Mutational analysis of a nanobody designed against a Phlebotominae cystatin domain-containing protein

The target was a cystatin domain-containing protein from Phlebotominae.

Target sequence: MSSPSAPPSEQGIPGGHKHFQHEADEKFLALIEEQRENINGLVGGKFKLKKIVHVTKQVVSGILYHITAEFEGENQPAKFTFKLIDKPWDQPQERVFEHQRVE

Starting nanobody, numbered sequentially rather than by an antibody scheme: QVQLVESGGGLVQAGGSLRLSCAASGFTGSILLVHWYRQAPGKEREWVAAIFMDDGTTHYADSVKGRFTISRDNAKNTVYLQMNSLKPEDTAVYYCNVEAETGPGYILSYWGQGTQVTVSA

Predicted structure:
């Protein structure tokens, strides 16, 4: 009972991830609000998500979003990248992961 | 120009059946993943079913498993939702949501306008 033909990994997928116009996409915006506390917790909890700057997405075994975002911090703002996986048919334990500070 | 044309909604008595269609046209690249969502009055939009267009793999919400079947016709770029054994709690506006390649380096998400399904007791 293996997964369908969804790509095995980001690096193994023909075409890879591609640009996504996130600003008016109601599904994506609702996912961000649903996951807001998890996103803030992922980057350490001292930063609060402020603005999504750039998103690409990729169809895998679900929708994988690669997100660049600005966060408010106590002293200085920060910019992080992170991943968000959307699989409505599944309840994965971790939907946001693999963060990196980039500014 | 990309178009999504949803059809098949209507009024049906409990226990009845409806078949919804989502016909896609004007896409310059491949349609990759199609979902059906629904939204009842006063409730948040709820995911119902999904189909991968490349291999036909399907997934369903627990509330509809065994009653609803999502299927595809790749030649027509059309996805169907066969809804059997309908219940009053299935009453909602049903939306088609398409993930597609739409230009070099782009994957975009598209929504239909919705089709009303009303199930009377």
């Amino acid at each position: 009972m293996s997964s369908p033909s969804a790509p095995p990994s980001e690096q193994g997928i023909p075409g890879g991830h591609k640009h996504f116009q996130h600003e008016a996409d109601e599904k994506f915006l609702a996912l961000i609000e649903e996951q807001r506390e998890n996103i803030n917790g992922l980057v350490g909890g001292k930063f609060k998500l402020k603005k999504i700057v750039h998103v690409t997405k990729q169809v895998v075994s679900g929708i994988l979003y690669h997100i660049t975002a600005e966060f408010e911090g106590e002293n200085q703002p920060a910019k992080f990248t992170f991943k968000l996986i959307d699989k409505p048919w599944d309840q994965p334990q971790e939907r946001v992961f693999e963060h990196q500070r980039v500014e | 120009q990309v178009q999504l044309v949803e059809s098949g909604g209507g009024l049906v008595q409990a226990g009845g059946s409806l078949r919804l269609s989502c016909a896609a046209s004007g896409f310059t690249g491949s349609i990759l993943l199609v979902h059906w969502y629904r939204q009842a009055p006063g409730k948040e939009r709820e995911w119902v079913a999904a189909i991968f267009m490349d291999d036909g793999t399907t997934h369903y919400a627990d509330s509809v498993k065994g009653r609803f079947t999502i299927s595809r016709d790749n030649a027509k770029n059309t996805v169907y939702l066969q809804m059997n054994s309908l219940k009053p709690e299935d009453t909602a506006v049903y939306y088609c949501n398409v993930e597609a390649e739409t230009g070099p380096g782009y994957i975009l998400s598209y929504w239909g306008q919705g089709t009303q399904v009303t199930v009377s007791a």

Nothing was measured experimentally; all structures and binding effects were predicted by computation.

In round 1, a binder given p.Asp55Ile + p.Gly105Met + p.Ile107Leu was predicted to bind about as well as the starting design, which remained the baseline. Binder position 55, in CDR2, had no lasting target contact before or after. In CDR3, Met105 kept the glycine's backbone hydrogen bond with target His19 and also rested against that residue. Leu107 retained the packing on target Lys18 and Lys57, extended it to Gln58 and Val59, and formed its own backbone hydrogen bond with His19. The added contacts brought no net advantage.

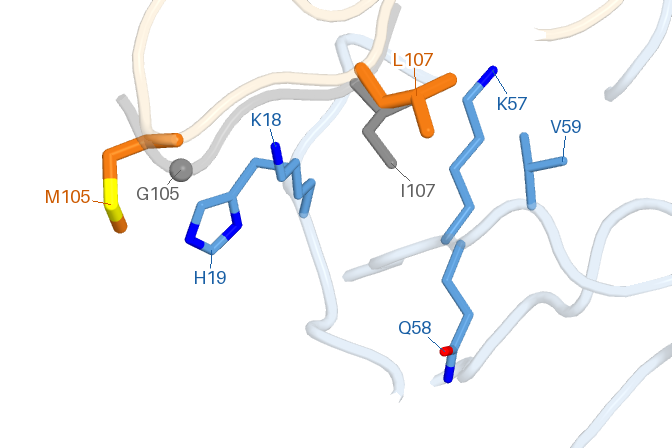
Binder mutations p.Ile107Leu and p.Gly105Met, with old side chains in gray, new ones in orange, and target Lys18, His19, Lys57, Gln58 and Val59 in blue. The close-ups each come from a single predicted structure, whose polar contacts are dashed; the text goes by what most predictions agree on, which may be fewer bonds.

In round 2, the predicted affinity of the p.Thr57Ser variant came out behind the baseline, and the mutation was dropped. It removed a methyl group from CDR2, but neither threonine nor serine engaged the target consistently, so the contacts did not explain the loss.

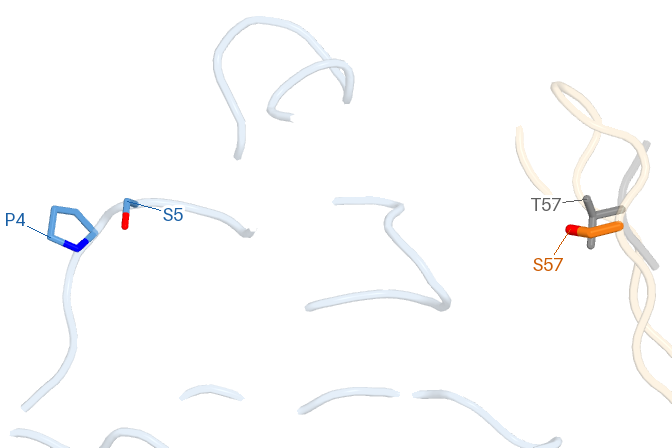
Binder mutation p.Thr57Ser, shown with target Pro4 and Ser5.

Round 3 examined p.Leu33Lys + p.Phe52Ile + p.Asp55Tyr, and the prediction was greatly reduced binding. In the baseline, Leu33 of CDR1 lay against target Ile63, and Phe52 of CDR2 against target Val59, Ser61 and Trp89. The variant could not be placed reliably on the target and was discarded. A charge at a hydrophobic contact and the loss of an aromatic ring were both plausible causes, but their effects could not be separated.

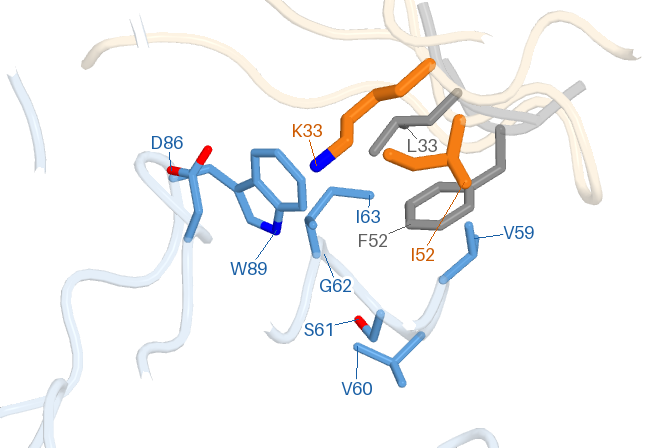
Binder mutations p.Phe52Ile and p.Leu33Lys, with target Val59 through Ile63, Asp86 and Trp89.

Round 4 compared p.Ile107Leu alone with the baseline, and modelled binding was stronger. Leucine preserved the contacts with target Lys18 and Lys57, while its backbone gained hydrogen bonds to Lys57 and to the His19 backbone. Moving the side-chain branch away from the main chain may have let CDR3 settle closer to this target loop. The same mutation had been present in round 1, suggesting that its companions there offset the benefit. This variant became the baseline.

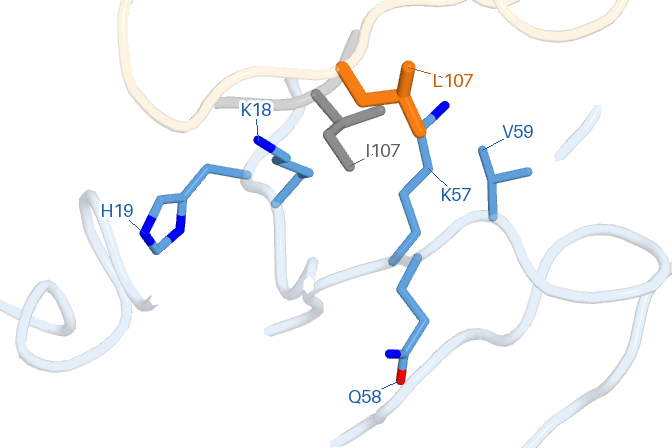
Binder mutation p.Ile107Leu, with target Lys18, His19, Lys57, Gln58 and Val59.

In round 5, evaluation of p.Phe52Trp + p.Glu99Tyr + p.Ser109Arg pointed to far poorer predicted binding. The binder adopted a different pose, in which Trp52 hydrogen-bonded to the backbone of target Gly15 and lay against Gly16, Lys18, Lys57 and Val59. In CDR3, Glu99 had formed salt bridges with target Lys27 and Lys57 and touched Ile63, whereas Tyr99 met target Ile13 and Val59. Ser109 had grazed target Asp25, Lys27 and Lys57, and Arg109 found no stable partner. Making the binder more positive beside these lysines may have contributed, as may the larger ring at position 52. The set was rejected.

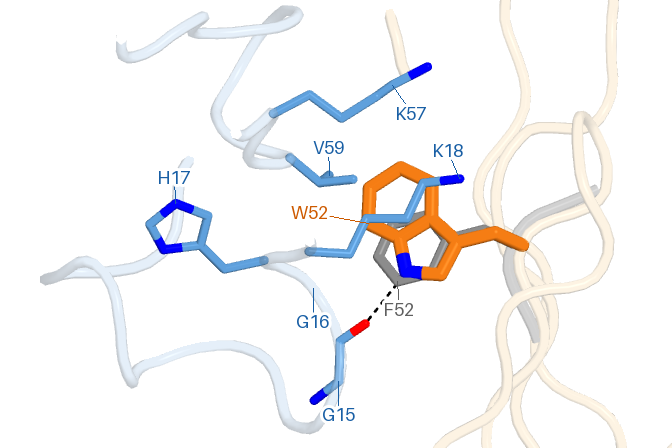
Binder mutation p.Phe52Trp, with the earlier binder superimposed on the variant's pose and target Gly15 through Lys18, Lys57 and Val59 drawn.

In round 6, the p.Phe52Met + p.Glu101Asp + p.Leu108Phe variant looked, as modelled, like a much worse binder than the baseline. Met52 lost the ring's contact with target Trp89 and only brushed Val59, Val60 and Gly62. In CDR3, Asp101 kept the glutamate's salt bridge to target Lys18, while Phe108 gave up the leucine's packing on target Phe20 for glancing contact with Gln21 and Lys57. Binder His35 gained contact with target Pro88, which apparently did not compensate for looser packing elsewhere. None of the mutations was kept.

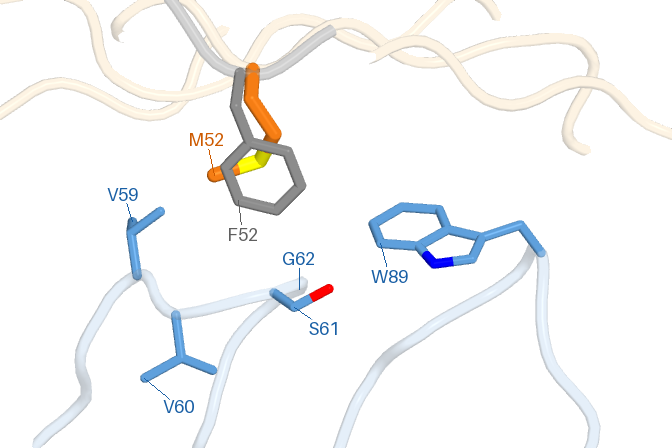
Binder mutation p.Phe52Met, with target Val59 through Gly62 and Trp89.

In round 7, a binder given p.Leu32Trp + p.Leu33Trp + p.Gly105Tyr was expected to bind far worse, and the baseline stood. The CDR1 leucines had rested on target Val59 and Ile63, respectively, and Gly105 had paired with the backbone of target His19. No dependable binding geometry emerged for the variant. Every replacement added a bulky ring, so crowding was a possible cause, although no single site could be blamed.

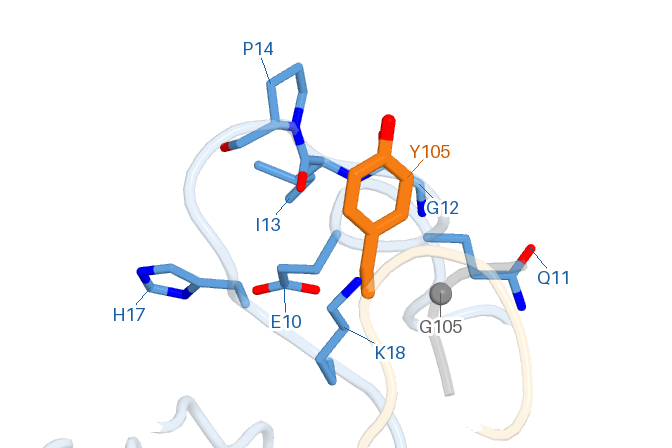
Binder mutation p.Gly105Tyr, with the variant superimposed on the baseline pose and target Glu10 through Pro14, His17 and Lys18 drawn.

In round 8, the computed affinity of the p.Glu99Asp variant fell behind the baseline. Aspartate retained the salt bridges to target Lys27 and Lys57 and the contact with Ile63, so no lost interaction accounted for the result. A side chain shorter by one methylene may have reached the same partners with poorer geometry. Glu99 was retained.

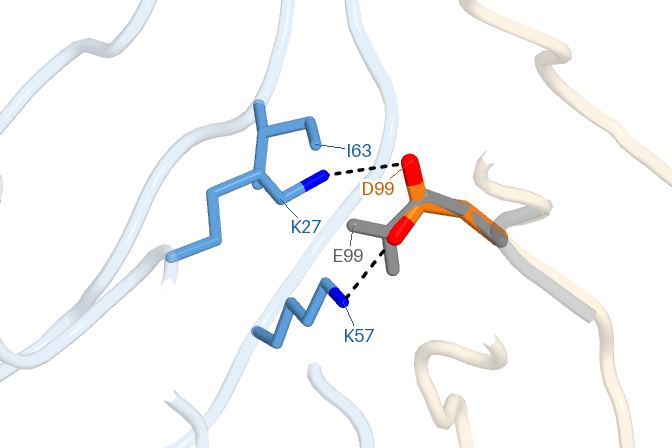
Binder mutation p.Glu99Asp, with target Lys27, Lys57 and Ile63.

Round 9 turned to p.Leu107Val, which was predicted to reduce binding sharply. Leu107 had combined packing on target Lys18 and Lys57 with hydrogen bonds from its backbone, but the valine variant had no well-defined position on the target and was set aside. Valine branches next to the main chain, like the original isoleucine, and is also shorter, so it may have both constrained the backbone and underfilled the site.

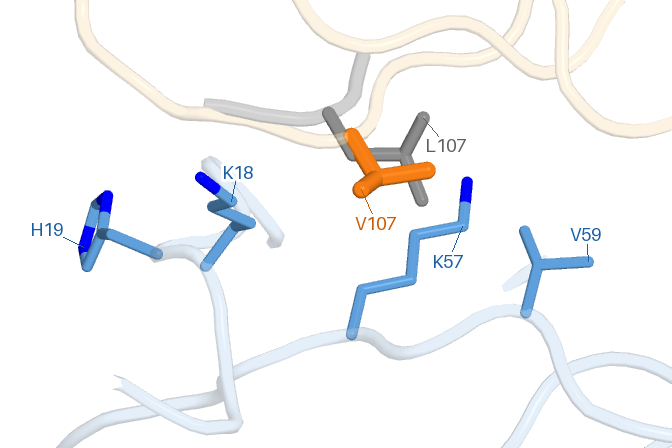
Binder mutation p.Leu107Val, with target Lys18, His19, Lys57 and Val59.

Round 10 set p.Leu33Ala against the baseline, and predicted binding was far weaker. Alanine removed most of the side chain that had met target Ile63, and the complex could no longer be modelled with confidence. Because the mutation was made alone, it suggested that this hydrophobic contact, or the leucine's support of the neighboring binder loops, was important. Leu33 stayed.

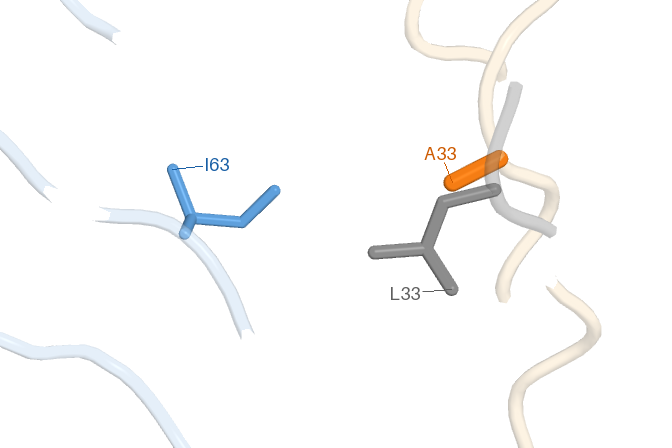
Binder mutation p.Leu33Ala, shown with target Ile63.

In round 11, the calculation for p.Leu107His suggested much poorer binding. No trustworthy pose was obtained, so the fate of the leucine's contacts with target Lys18, His19 and Lys57 was unknown. A flat, polar imidazole was probably a poor substitute for an aliphatic group lying along the lysines' hydrocarbon stems. The baseline kept Leu107.

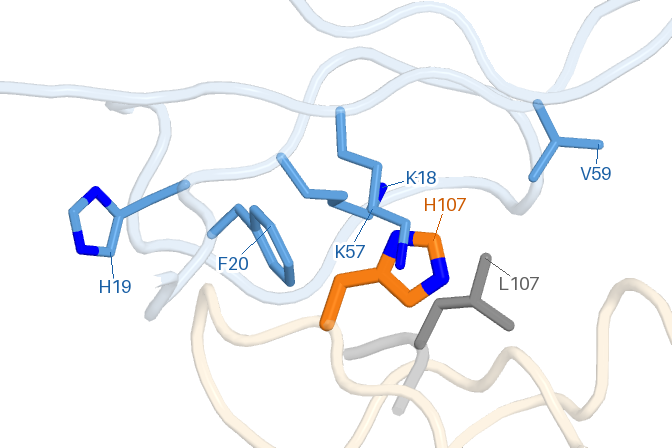
Binder mutation p.Leu107His, with target Lys18, His19, Phe20, Lys57 and Val59.

In round 12, the p.Phe52Tyr variant appeared in the prediction to be a better binder than the baseline. The ring stayed against target Trp89, and the tyrosine formed hydrogen bonds to the backbone of target Val60 and Gly62. Its predecessor's packing on target Val59 and Ser61 was lost, as was the contact of binder Leu32 with Val59. The likely inference was that a hydroxyl able to bond to the loop's main chain outweighed those losses. Tyr52 was carried forward alongside Leu107.

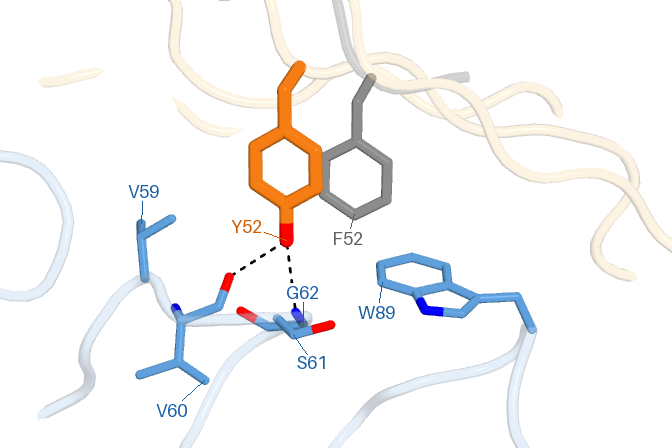
Binder mutation p.Phe52Tyr, with target Val59 through Gly62 and Trp89.

In round 13, the new baseline, if given p.Glu99Asp, was predicted to bind far worse. Asp99 again preserved the interactions with target Lys27, Lys57 and Ile63, and binder Leu32 even regained contact with target Val59, leaving the large penalty unexplained by contacts. Together with round 8, the result suggested that reach mattered at this position as well as charge. The mutation was not adopted.

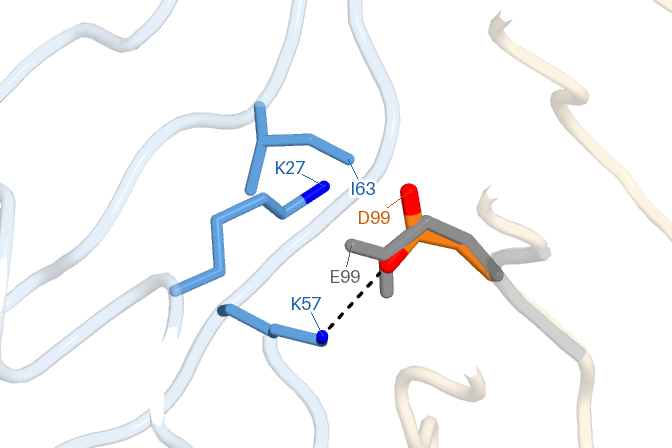
Binder mutation p.Glu99Asp, drawn with target Lys27, Lys57 and Ile63.

In round 14, the predicted affinity of p.Gly105Asn + p.Leu108Glu + p.Ser109Asp came out ahead of the baseline. Asn105 maintained the backbone pairing with target His19. Glu108 kept the leucine's contact with target Phe20, lay against Gln21 and hydrogen-bonded to its backbone. Asp109 replaced the serine's marginal contacts with a salt bridge to target Lys57. Elsewhere, binder Leu32 returned to target Val59, and binder Leu107 lost its backbone hydrogen bond to Lys57. The new carboxylates sat near the like-charged target Asp25, but the added polar interactions may have outweighed any repulsion. No mutation could be credited individually, and the whole set entered the baseline.

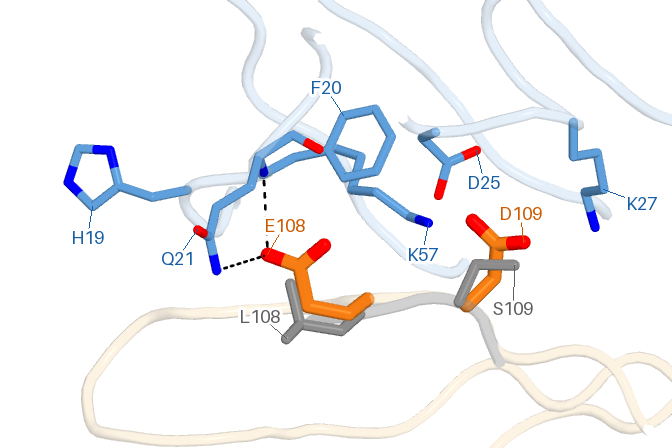
Binder mutations p.Leu108Glu and p.Ser109Asp, with target His19, Phe20, Gln21, Asp25, Lys27 and Lys57.

Round 15 considered p.Tyr52Arg + p.Tyr106Asp + p.Asp109Glu, for which the prediction was a large reduction in binding. In the baseline, Tyr52 touched target Val59 and Trp89 while bonding to the backbone of Val60 and Gly62. Binder Tyr106 lay on target His19, and binder Asp109 paired with target Lys57. The variant's placement was too uncertain to assign contacts. Exchanging aromatic rings for charged groups plausibly disrupted the packing, although the longer acid at position 109 could also have contributed. The baseline was unchanged.

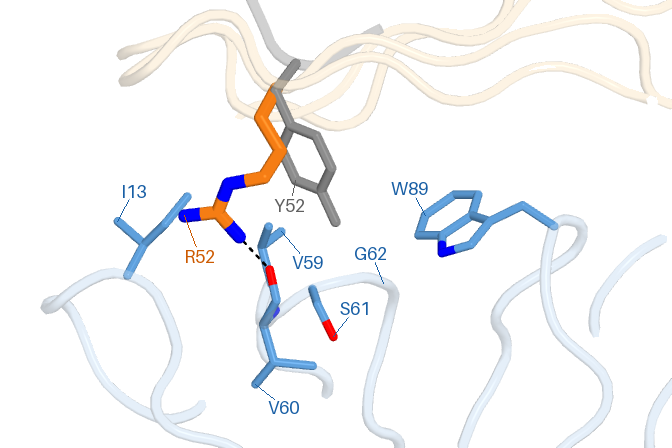
Binder mutation p.Tyr52Arg, with target Ile13, Val59 through Gly62 and Trp89.

Round 16 compared p.Asn97Leu + p.Glu99Gln + p.Asp109Tyr with the baseline, and computed binding was far weaker. In CDR3, Asn97 had touched and hydrogen-bonded to target Lys27, Glu99 had bridged target Lys27 and Lys57, and Asp109 had also paired with Lys57. The variant yielded no convincing complex and was rejected. The mutations together removed a polar amide and the negative charges facing these lysines, which probably left them without suitable partners.

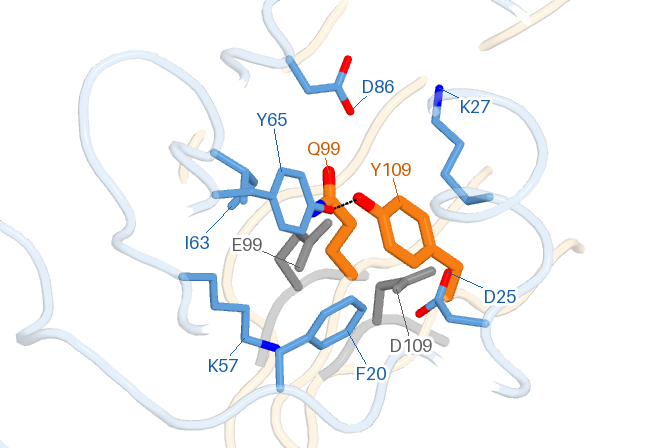
Binder mutations p.Asp109Tyr and p.Glu99Gln, with target residues including Asp25, Lys27, Lys57 and Ile63.

The best design overall was that of round 14, which carried p.Phe52Tyr + p.Gly105Asn + p.Ile107Leu + p.Leu108Glu + p.Ser109Asp. It was predicted to bind far better than the starting nanobody, and its interface was modelled with confidence.

Final sequence: QVQLVESGGGLVQAGGSLRLSCAASGFTGSILLVHWYRQAPGKEREWVAAIYMDDGTTHYADSVKGRFTISRDNAKNTVYLQMNSLKPEDTAVYYCNVEAETGPNYLEDYWGQGTQVTVSA

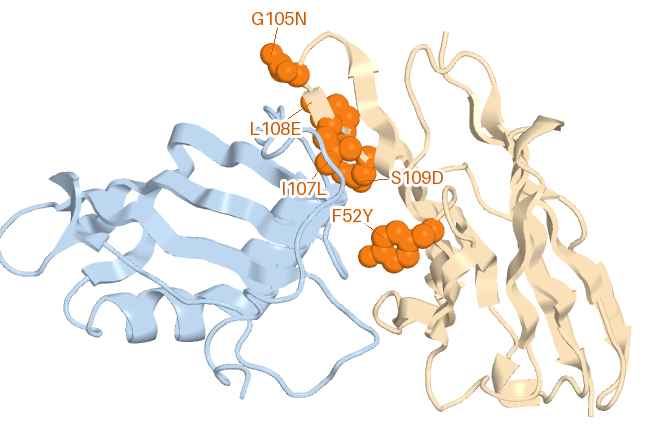
The final complex, with the target in pale blue, the binder in pale orange, and side chains that differ from the start as orange spheres.

Taken together, the predictions favored a binder that met the target's lysines with acidic and polar side chains. Binder Glu99 engaged target Lys27 and Lys57, supported by binder Asn97 and Asp109, while binder Glu101 paired with target Lys18. Glutamate was preferred to aspartate at position 99 in both backgrounds tested. Along the target loop from Lys18 to Gln21, the predictions favored leucine at binder position 107 over isoleucine, valine or histidine, with backbone pairing to target His19 and binder Tyr106 resting on that residue. Binder Asn105, Glu108 and Asp109 were supported only as a group.

On the target's hydrophobic surface, the predictions favored binder Leu33 against target Ile63 and a tyrosine at binder position 52, which offered a ring to target Trp89 and a hydroxyl to the backbone of Val60 and Gly62. Binder Leu32 covered target Val59. Binder Trp47, Ala50 and His59 also surrounded target Trp89, and binder Arg45 and Trp111 engaged the target helix at Glu26 and Lys27, although these five binder positions were never varied.

The clearest changes to avoid were shortening binder residues 33, 99 or 107 and placing histidine at 107; serine at binder position 57 was also disfavored, for no evident reason. Combinations that put bulky rings in CDR1, removed the ring at position 52 or neutralized Glu99 were all predicted to bind far worse, although the share of each mutation remained unresolved.